Target, a VHS domain-containing protein: RAAAEGRQPASQADKATSPLNKETDWDNIKAFCDKLDNESDGPQLATRLLAHKIQSPQEWEAMQALLVLETCMKNCGNKFHGEVGKFRFLNELIKVVSQRCWR

Starting design, a 93-residue minibinder: SKKLSKEEVEVIIKKLELLRDIQELIFKLSKDLSKEEIEQRIKASEELIKKVEEIEEKIAKNPELQKFKEKFEIIKKMLEHLKEKYEEKLKKV

In silico complex, binder last:
């Protein structure tokens, strides 16, 4: 069944941050936020996925990932806020933006 | 061909505004921080302010970019305010 999903999961995070988007895809951002809030492991998975996409060398993907992070912080519960507050995640936010600003 | 074009500055501003908003939310949602954690957040704010100041210096050298100066000053003031809020938390720990 790998052929049916061979490219990658049809996740809301991938669609929301796709470099193929010409505009911010608010519908997919909302779907991602809803999904992470409704799943028990959602917050941990979401912060790992977002940290990876925030580090993307493609500026559009990195910017969209930051937008997804902001939206999820506004709309998701305490477990997600706890994961985002961890020091290692905050450090990645600072470093990625600083590197991108000077590229 | 351009290293710091008007379009690139606009992207930088949007990223900084979004990061500032995210850091404000992190501040509001953070509870029971240790002194070390607060100090690290103060340091992170100082590093971002320094990056904004470096951008302001580059803009000052290019007359075509002077129209963006006010936006960077506003962003810098908001980051200084965030740093002050962490400094107030540090006094209470």
């Amino acid at each position: 069944r790998a052929a049916a999903e061979g490219r990658q999961p049809a996740s809301q995070a991938d669609k929301a941050t796709s470099p193929l988007n010409k505009e911010t895809d608010w519908d997919n951002i909302k779907a991602f936020c809803d999904k992470l809030d409704n799943e028990s492991d959602g917050p941990q998975l979401a912060t790992r996925l977002l940290a990876h996409k925030i580090q993307s060398p493609q500026e559009w993907e990195a910017m969209q990932a930051l937008l997804v992070l902001e939206t999820c912080m506004k709309n998701c519960g305490n477990k997600f806020h706890g994961e985002v507050g961890k020091f290692r995640f905050l450090n990645e936010l600072i470093k990625v933006v600083s590197q991108r600003c000077w590229r | 061909s351009k290293k710091l074009s008007k379009e690139e500055v606009e992207v930088i501003i949007k990223k900084l505004e979004l990061l500032r908003d995210i850091q404000e939310l992190i501040f509001k949602l953070s509870k029971d921080l240790s002194k070390e954690e607060i100090e690290q957040r103060i340091k992170a704010s100082e590093e971002l302010i320094k990056k904004v100041e470096e951008i302001e210096e580059k803009i000052a050298k290019n007359p075509e970019l002077q129209k963006f100066k006010e936006k960077f000053e506003i962003i810098k003031k908001m980051l200084e305010h965030l740093k002050e809020k962490y400094e107030e938390k540090l006094k209470k720990v």

The site is mostly helical. Binder helix 1 lies along target residues M63, L66, L69 and M73, with the charged E59, E70 and K74 alongside. Binder helix 2 reaches target F87, L90 and I94, and W102 in a loop. All structures and binding effects here are computed, not measured, and may be mistaken. Each mutant carries changes to the incumbent, the best binder so far.

## Mutant 1: R41K, A44Q

On helix 2, R41 hydrogen-bonds to the backbone of target G85 and touches L90, while binder A44 rests on target I94. The predicted effect of the pair on binding, judged against the starting design, is a reduction. The mutant cannot be placed reliably on the target, so no contacts are available to explain it.

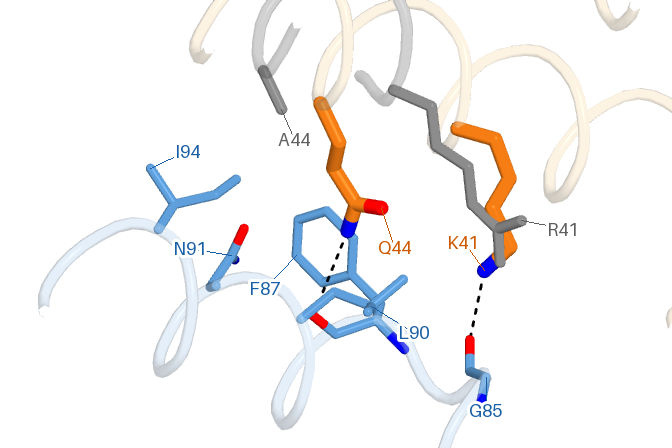
R41K and A44Q near target G85, L90 and I94, with old side chains gray, new ones orange and target residues blue. Each close-up shows one of several predicted models, with close polar atoms joined by dashes; only those that persist from model to model count as bonds in the text.

## Mutant 2: I22F

I22, on helix 1, sits against target L69 and E70. Under I22F, predicted affinity holds steady. The ring keeps target L69 and trades E70 for M73, while binder L18 loses target L67 and other contacts form. Gains and losses may cancel.

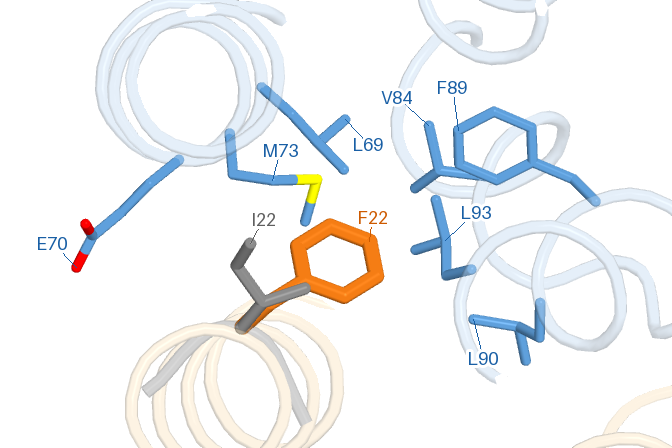
I22F among target L69, E70, M73 and L93.

## Mutant 3: L25E

L25, on helix 1, lies across target M73 and K74. The modelled complex bearing L25E is likely no different in strength from the incumbent's. Glutamate touches the same residues, which suggests that its carbon stem can stand in for leucine.

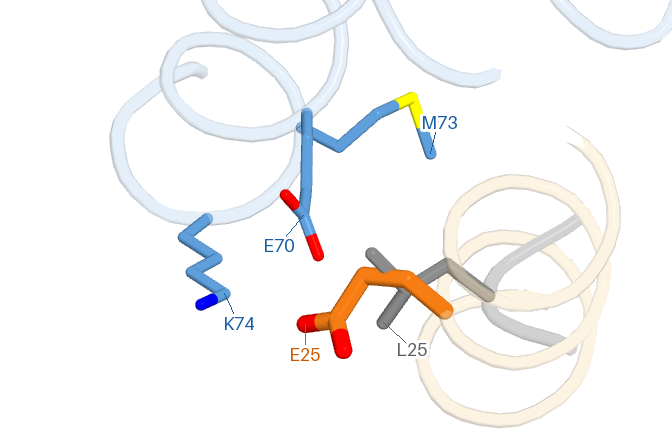
L25E beside target E70, M73 and K74.

## Mutant 4: L18Q, I22L

On helix 1, L18 covers target L66 and L67, and I22 meets target L69 and E70. The double mutant is predicted to behave as a binder equivalent to the incumbent. Q18 retains only target L66, and L22 only target L69. Binder D21 is no longer close to target E70, and relief of that repulsion may offset the thinner packing.

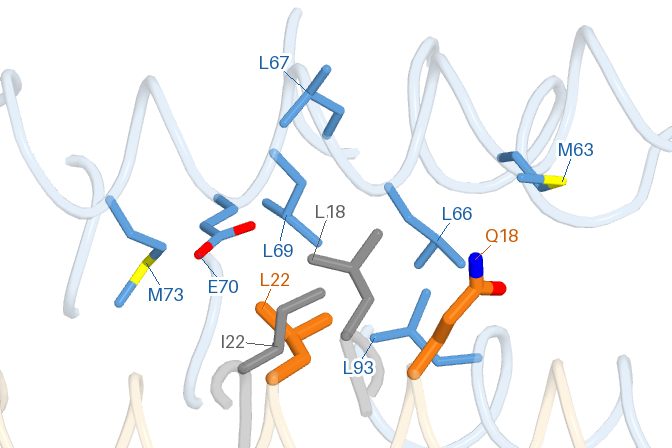
L18Q and I22L facing target L66, L67, L69 and E70.

## Mutant 5: E47W

E47, on helix 2, only grazes target I94. The computed effect of E47W on binding is neutral. Tryptophan settles against target I94 and K95, but the added contact brings no evident benefit. The starting design remains the incumbent.

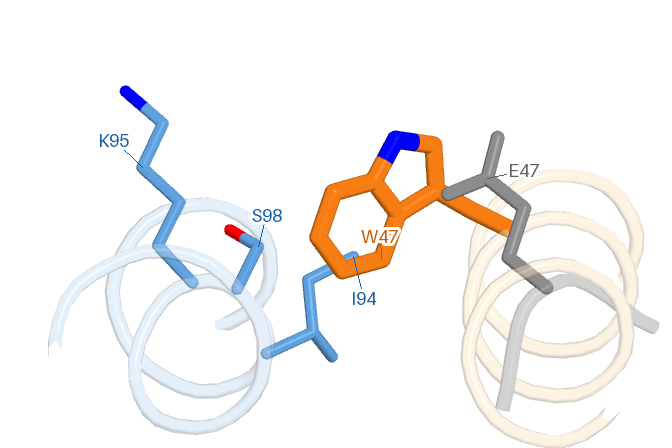
E47W near target I94, K95 and S98.

## Mutant 6: D21S, I55V

D21, on helix 1, holds its negative charge near target E70, and I55, on helix 2, touches target W102. Under these changes, predicted affinity goes up sharply, and the mutant becomes the incumbent.

S21 hydrogen-bonds to target E70, while V55 has no lasting contact. The binder shifts, and its K15 gains hydrogen bonds to the backbone of target R100 and R103. Replacing a repelling carboxylate with a hydroxyl partner is a plausible source of the gain, though neither change is tested alone.

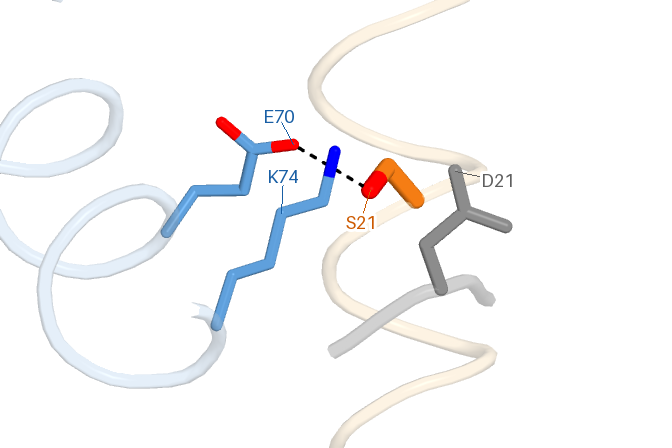
D21S beside target E70 and K74.

## Mutant 7: K15R, I22A

K15, on helix 1, forms a salt bridge with target E59, touches M63 and bonds to the loop backbone. Binder I22 now nestles among target L66, E70, L93 and V97. The modelled complex bearing both changes is likely much looser than the incumbent's.

The binder docks differently. R15 keeps the salt bridge but bonds to the backbone of target V96, V97 and Q99, near the like-charged R100. A22 reaches only target M73. Charge repulsion and lost hydrophobic bulk could each contribute.

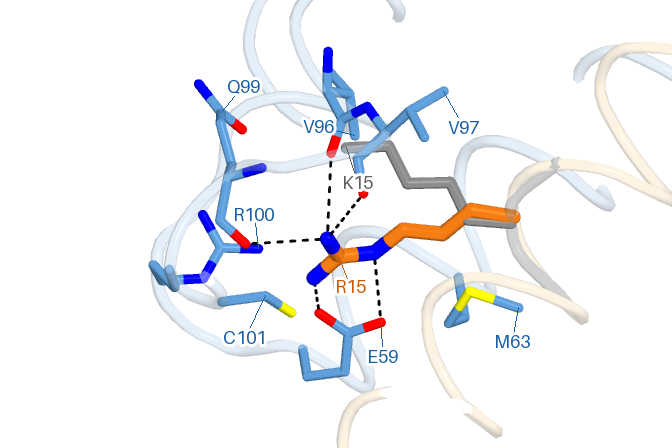
K15R near target E59, V96, V97 and R100, with the old binder laid onto the new pose.

## Mutant 8: E47W, K50S

On helix 2, E47 now hydrogen-bonds to target W102, and K50 leans on the same ring. This mutant is predicted to behave as a badly compromised binder. W47 lies on target V97 and S98, S50 has no stable partner, and binder K15 loses its bonds to the loop. A weakened hold on that loop is a likely cause. E47W was neutral earlier, but E47 then had no hydrogen bond to lose, so either change could be responsible.

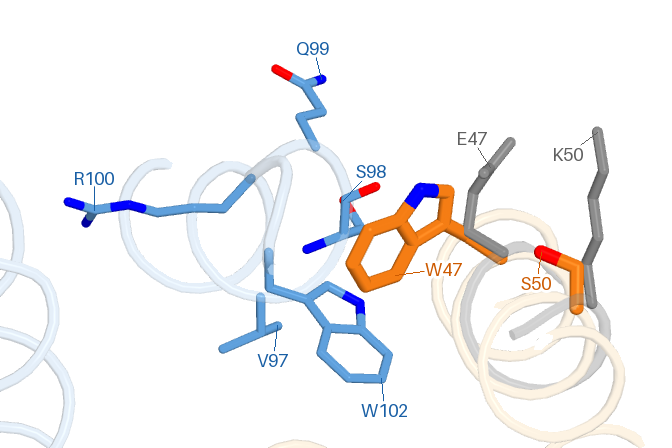
E47W and K50S near target V97, S98 and W102.

## Mutant 9: K15E

Binder K15 engages target E59, M63 and the backbone of R100 and R103. The predicted effect of K15E on binding, judged against the incumbent, is a large reduction. Only the contact with target M63 survives. Glutamate can neither pair with an acid nor donate hydrogen bonds to backbone carbonyls, which probably explains the loss.

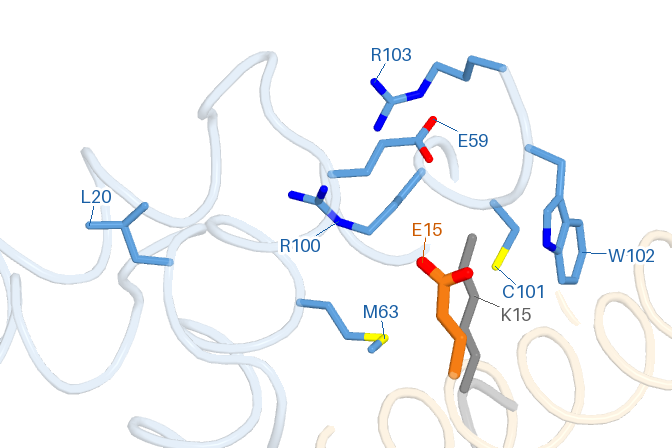
K15E among target E59, M63, R100 and R103.

## Mutant 10: Q40T, E54D

On helix 2, Q40 rests on target I94, and E54 brushes target W102. Under these changes, expected affinity goes down steeply. T40 scarcely reaches target I94, D54 makes no sustained contact, and binder K15 again loses its loop hydrogen bonds. Shortening these side chains may disturb how helix 1 sits as well.

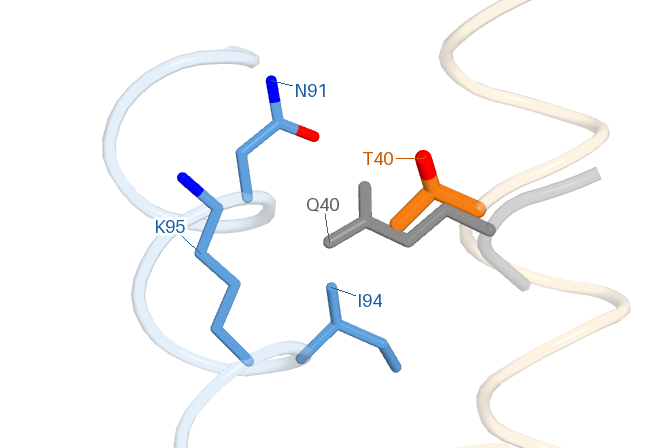
Q40T near target N91, I94 and K95.

## Mutant 11: A44I

A44, on helix 2, offers just a methyl group to target I94. The modelled complex bearing A44I is likely tighter than the incumbent's, and the change is carried forward.

Isoleucine spans target L90 and I94, probably filling out this hydrophobic patch. The binder also shifts: its K15 gives up the loop hydrogen bonds and, together with its L16, packs against target W102.

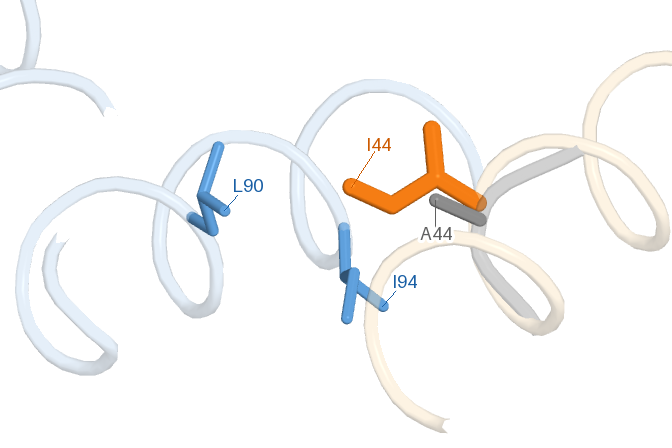
A44I against target L90 and I94, with the old binder superimposed on the new pose.

## Mutant 12: V55A

V55, on helix 2, has no persistent contact with the target. V55A is predicted to behave as a compromised binder. Alanine touches target W102 in a shifted arrangement, but binder K15 and L16 lose that ring. Position 55 may matter indirectly, through how the helices sit around it.

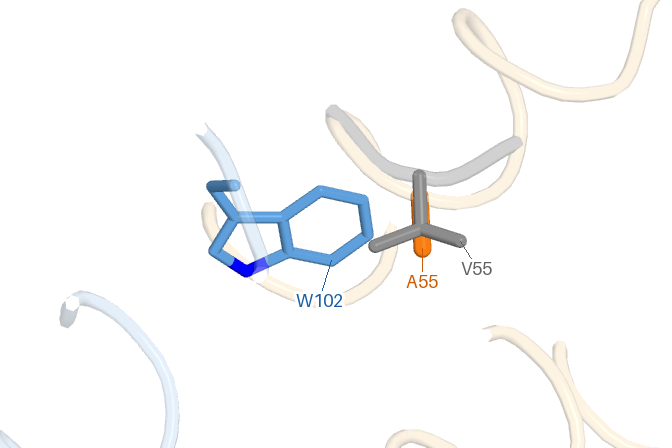
V55A near target W102, with the old binder overlaid on the new pose.

## Mutant 13: K14I, I26Y

On helix 1, K14 skims target M63, and I26 sits on target V84. The computed effect of the pair on binding is a large reduction. The binder adopts another placement, with I14 free of the target and Y26 against target R100 and C101. Tyrosine may be too bulky for the spot beside target V84.

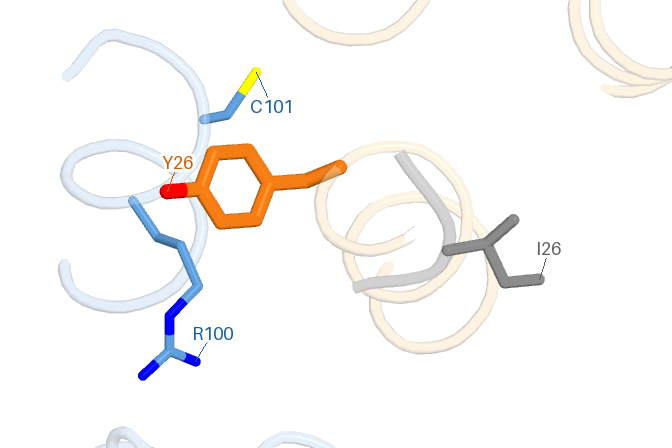
I26Y near target R100 and C101, with the old binder laid onto the new pose.

## Mutant 14: K14I, L29Q

K14 has only its glancing contact with target M63, while L29, late in helix 1, touches target M73 and H81. Under these changes, predicted affinity holds steady. The binder docks differently and neither new residue keeps a target contact, so the contacts do not explain the tie. K14I is tolerated here, which points toward I26Y as the liability in mutant 13.

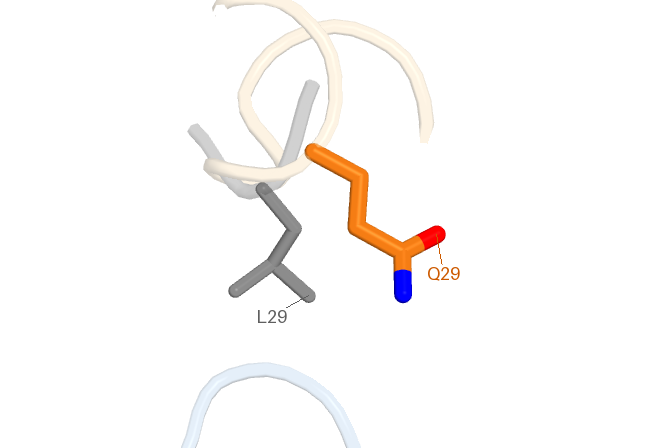
L29Q, with the old binder superimposed on the new pose and no target residue close enough to draw.

## Mutant 15: L29Y, Q40L

Binder L29 meets target M73 and H81. Binder Q40 now lies against target F87 and L90, hydrogen-bonding to N91 and the F87 backbone. The modelled complex bearing both changes is likely tighter than the incumbent's, so this mutant takes over.

Y29 rests on target H81, and L40 keeps target F87 and L90 without the hydrogen bonds. An aromatic ring may suit the histidine, and leucine its oily neighbours, but the two contributions cannot be separated.

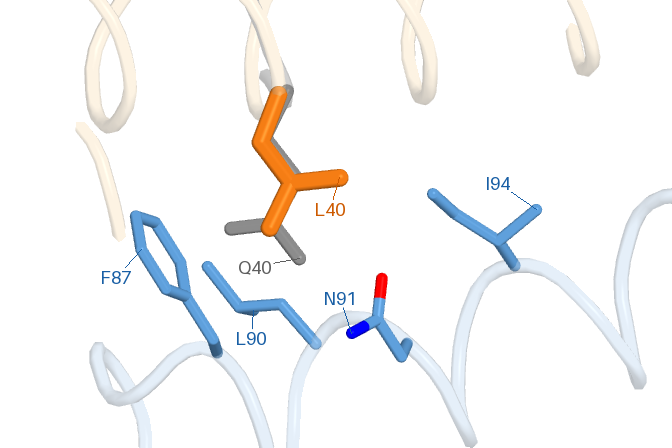
Q40L among target F87, L90, N91 and I94.

## Mutant 16: K15E, L18F

On helix 1, K15 now runs along target M63, L66 and W102, and L18 touches target L66, L67 and E70. This mutant is predicted to behave as a weaker binder than the incumbent.

Both positions keep their partners. E15 adds a salt bridge to target R100, and F18 adds target M63, but binder K51 loses its hydrogen bond to the backbone of target Q99. That loss, or an acid near target E59, may outweigh the additions, though the contacts give no clear answer.

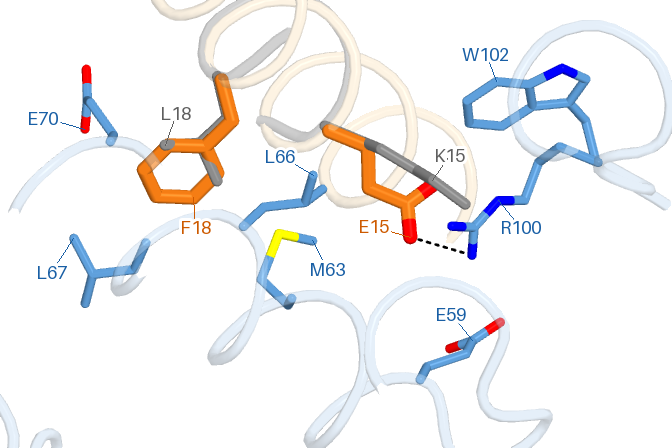
K15E and L18F near target E59, M63, L66, R100 and W102.

## Mutant 17: I44F

I44, on helix 2, bridges target L90 and I94. The predicted effect of I44F on binding is neutral, and the incumbent stays. The ring keeps target I94 and exchanges L90 for L93 and V97, apparently an even trade of hydrophobic surface.

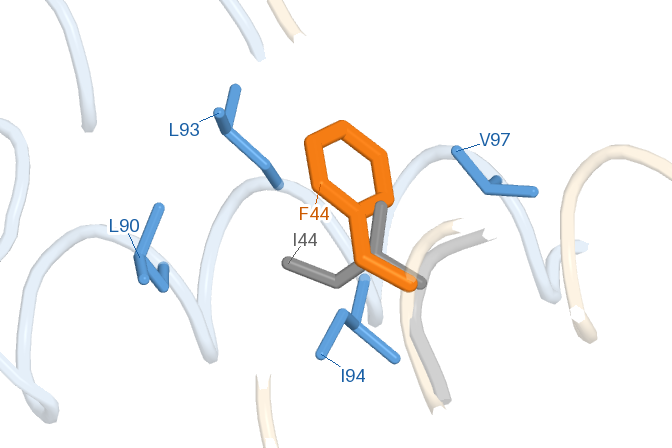
I44F among target L90, L93, I94 and V97.

## The resulting design

The best design overall: SKKLSKEEVEVIIKKLELLRSIQELIFKYSKDLSKEEIELRIKISEELIKKVEEVEEKIAKNPELQKFKEKFEIIKKMLEHLKEKYEEKLKKV

It carries D21S, L29Y, Q40L, A44I and I55V. It is predicted to bind far better than the starting design, and its interface is modelled with confidence.

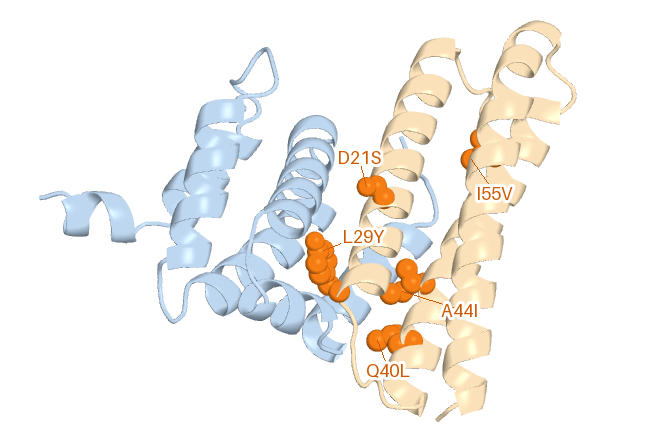
The whole final complex, with the target pale blue, the binder pale orange and side chains that differ from the start as orange spheres.

## What this target wants

The predictions favor a hydrophobic face spread over two helices. On helix 1, binder L18, L19 and I22 gather around target L66, with binder I26 on target V84 and binder Y29 on target H81. On helix 2, they favor leucine at 40 against target F87 and L90, and a sizeable nonpolar residue at 44, isoleucine or phenylalanine, against target I94. Target W102 is enclosed by binder I12, K15, L16, L19 and K51.

Among polar positions, the models prefer lysine at 15 and a small hydrogen-bond donor at 21, facing target E70. Binder R41, E47 and K51 supply hydrogen bonds to target G85, S98 and Q99, respectively. The preferences at 21, 29 and 40 rest on paired changes.

The predictions argue against glutamate at 15 and alanine at 55. Less certainly, they also disfavor an acid at 21, alanine at 22 and tyrosine at 26. Bulk alone is not rewarded: aromatic replacements for binder I22, I44 and E47 find new contacts without improving predicted binding.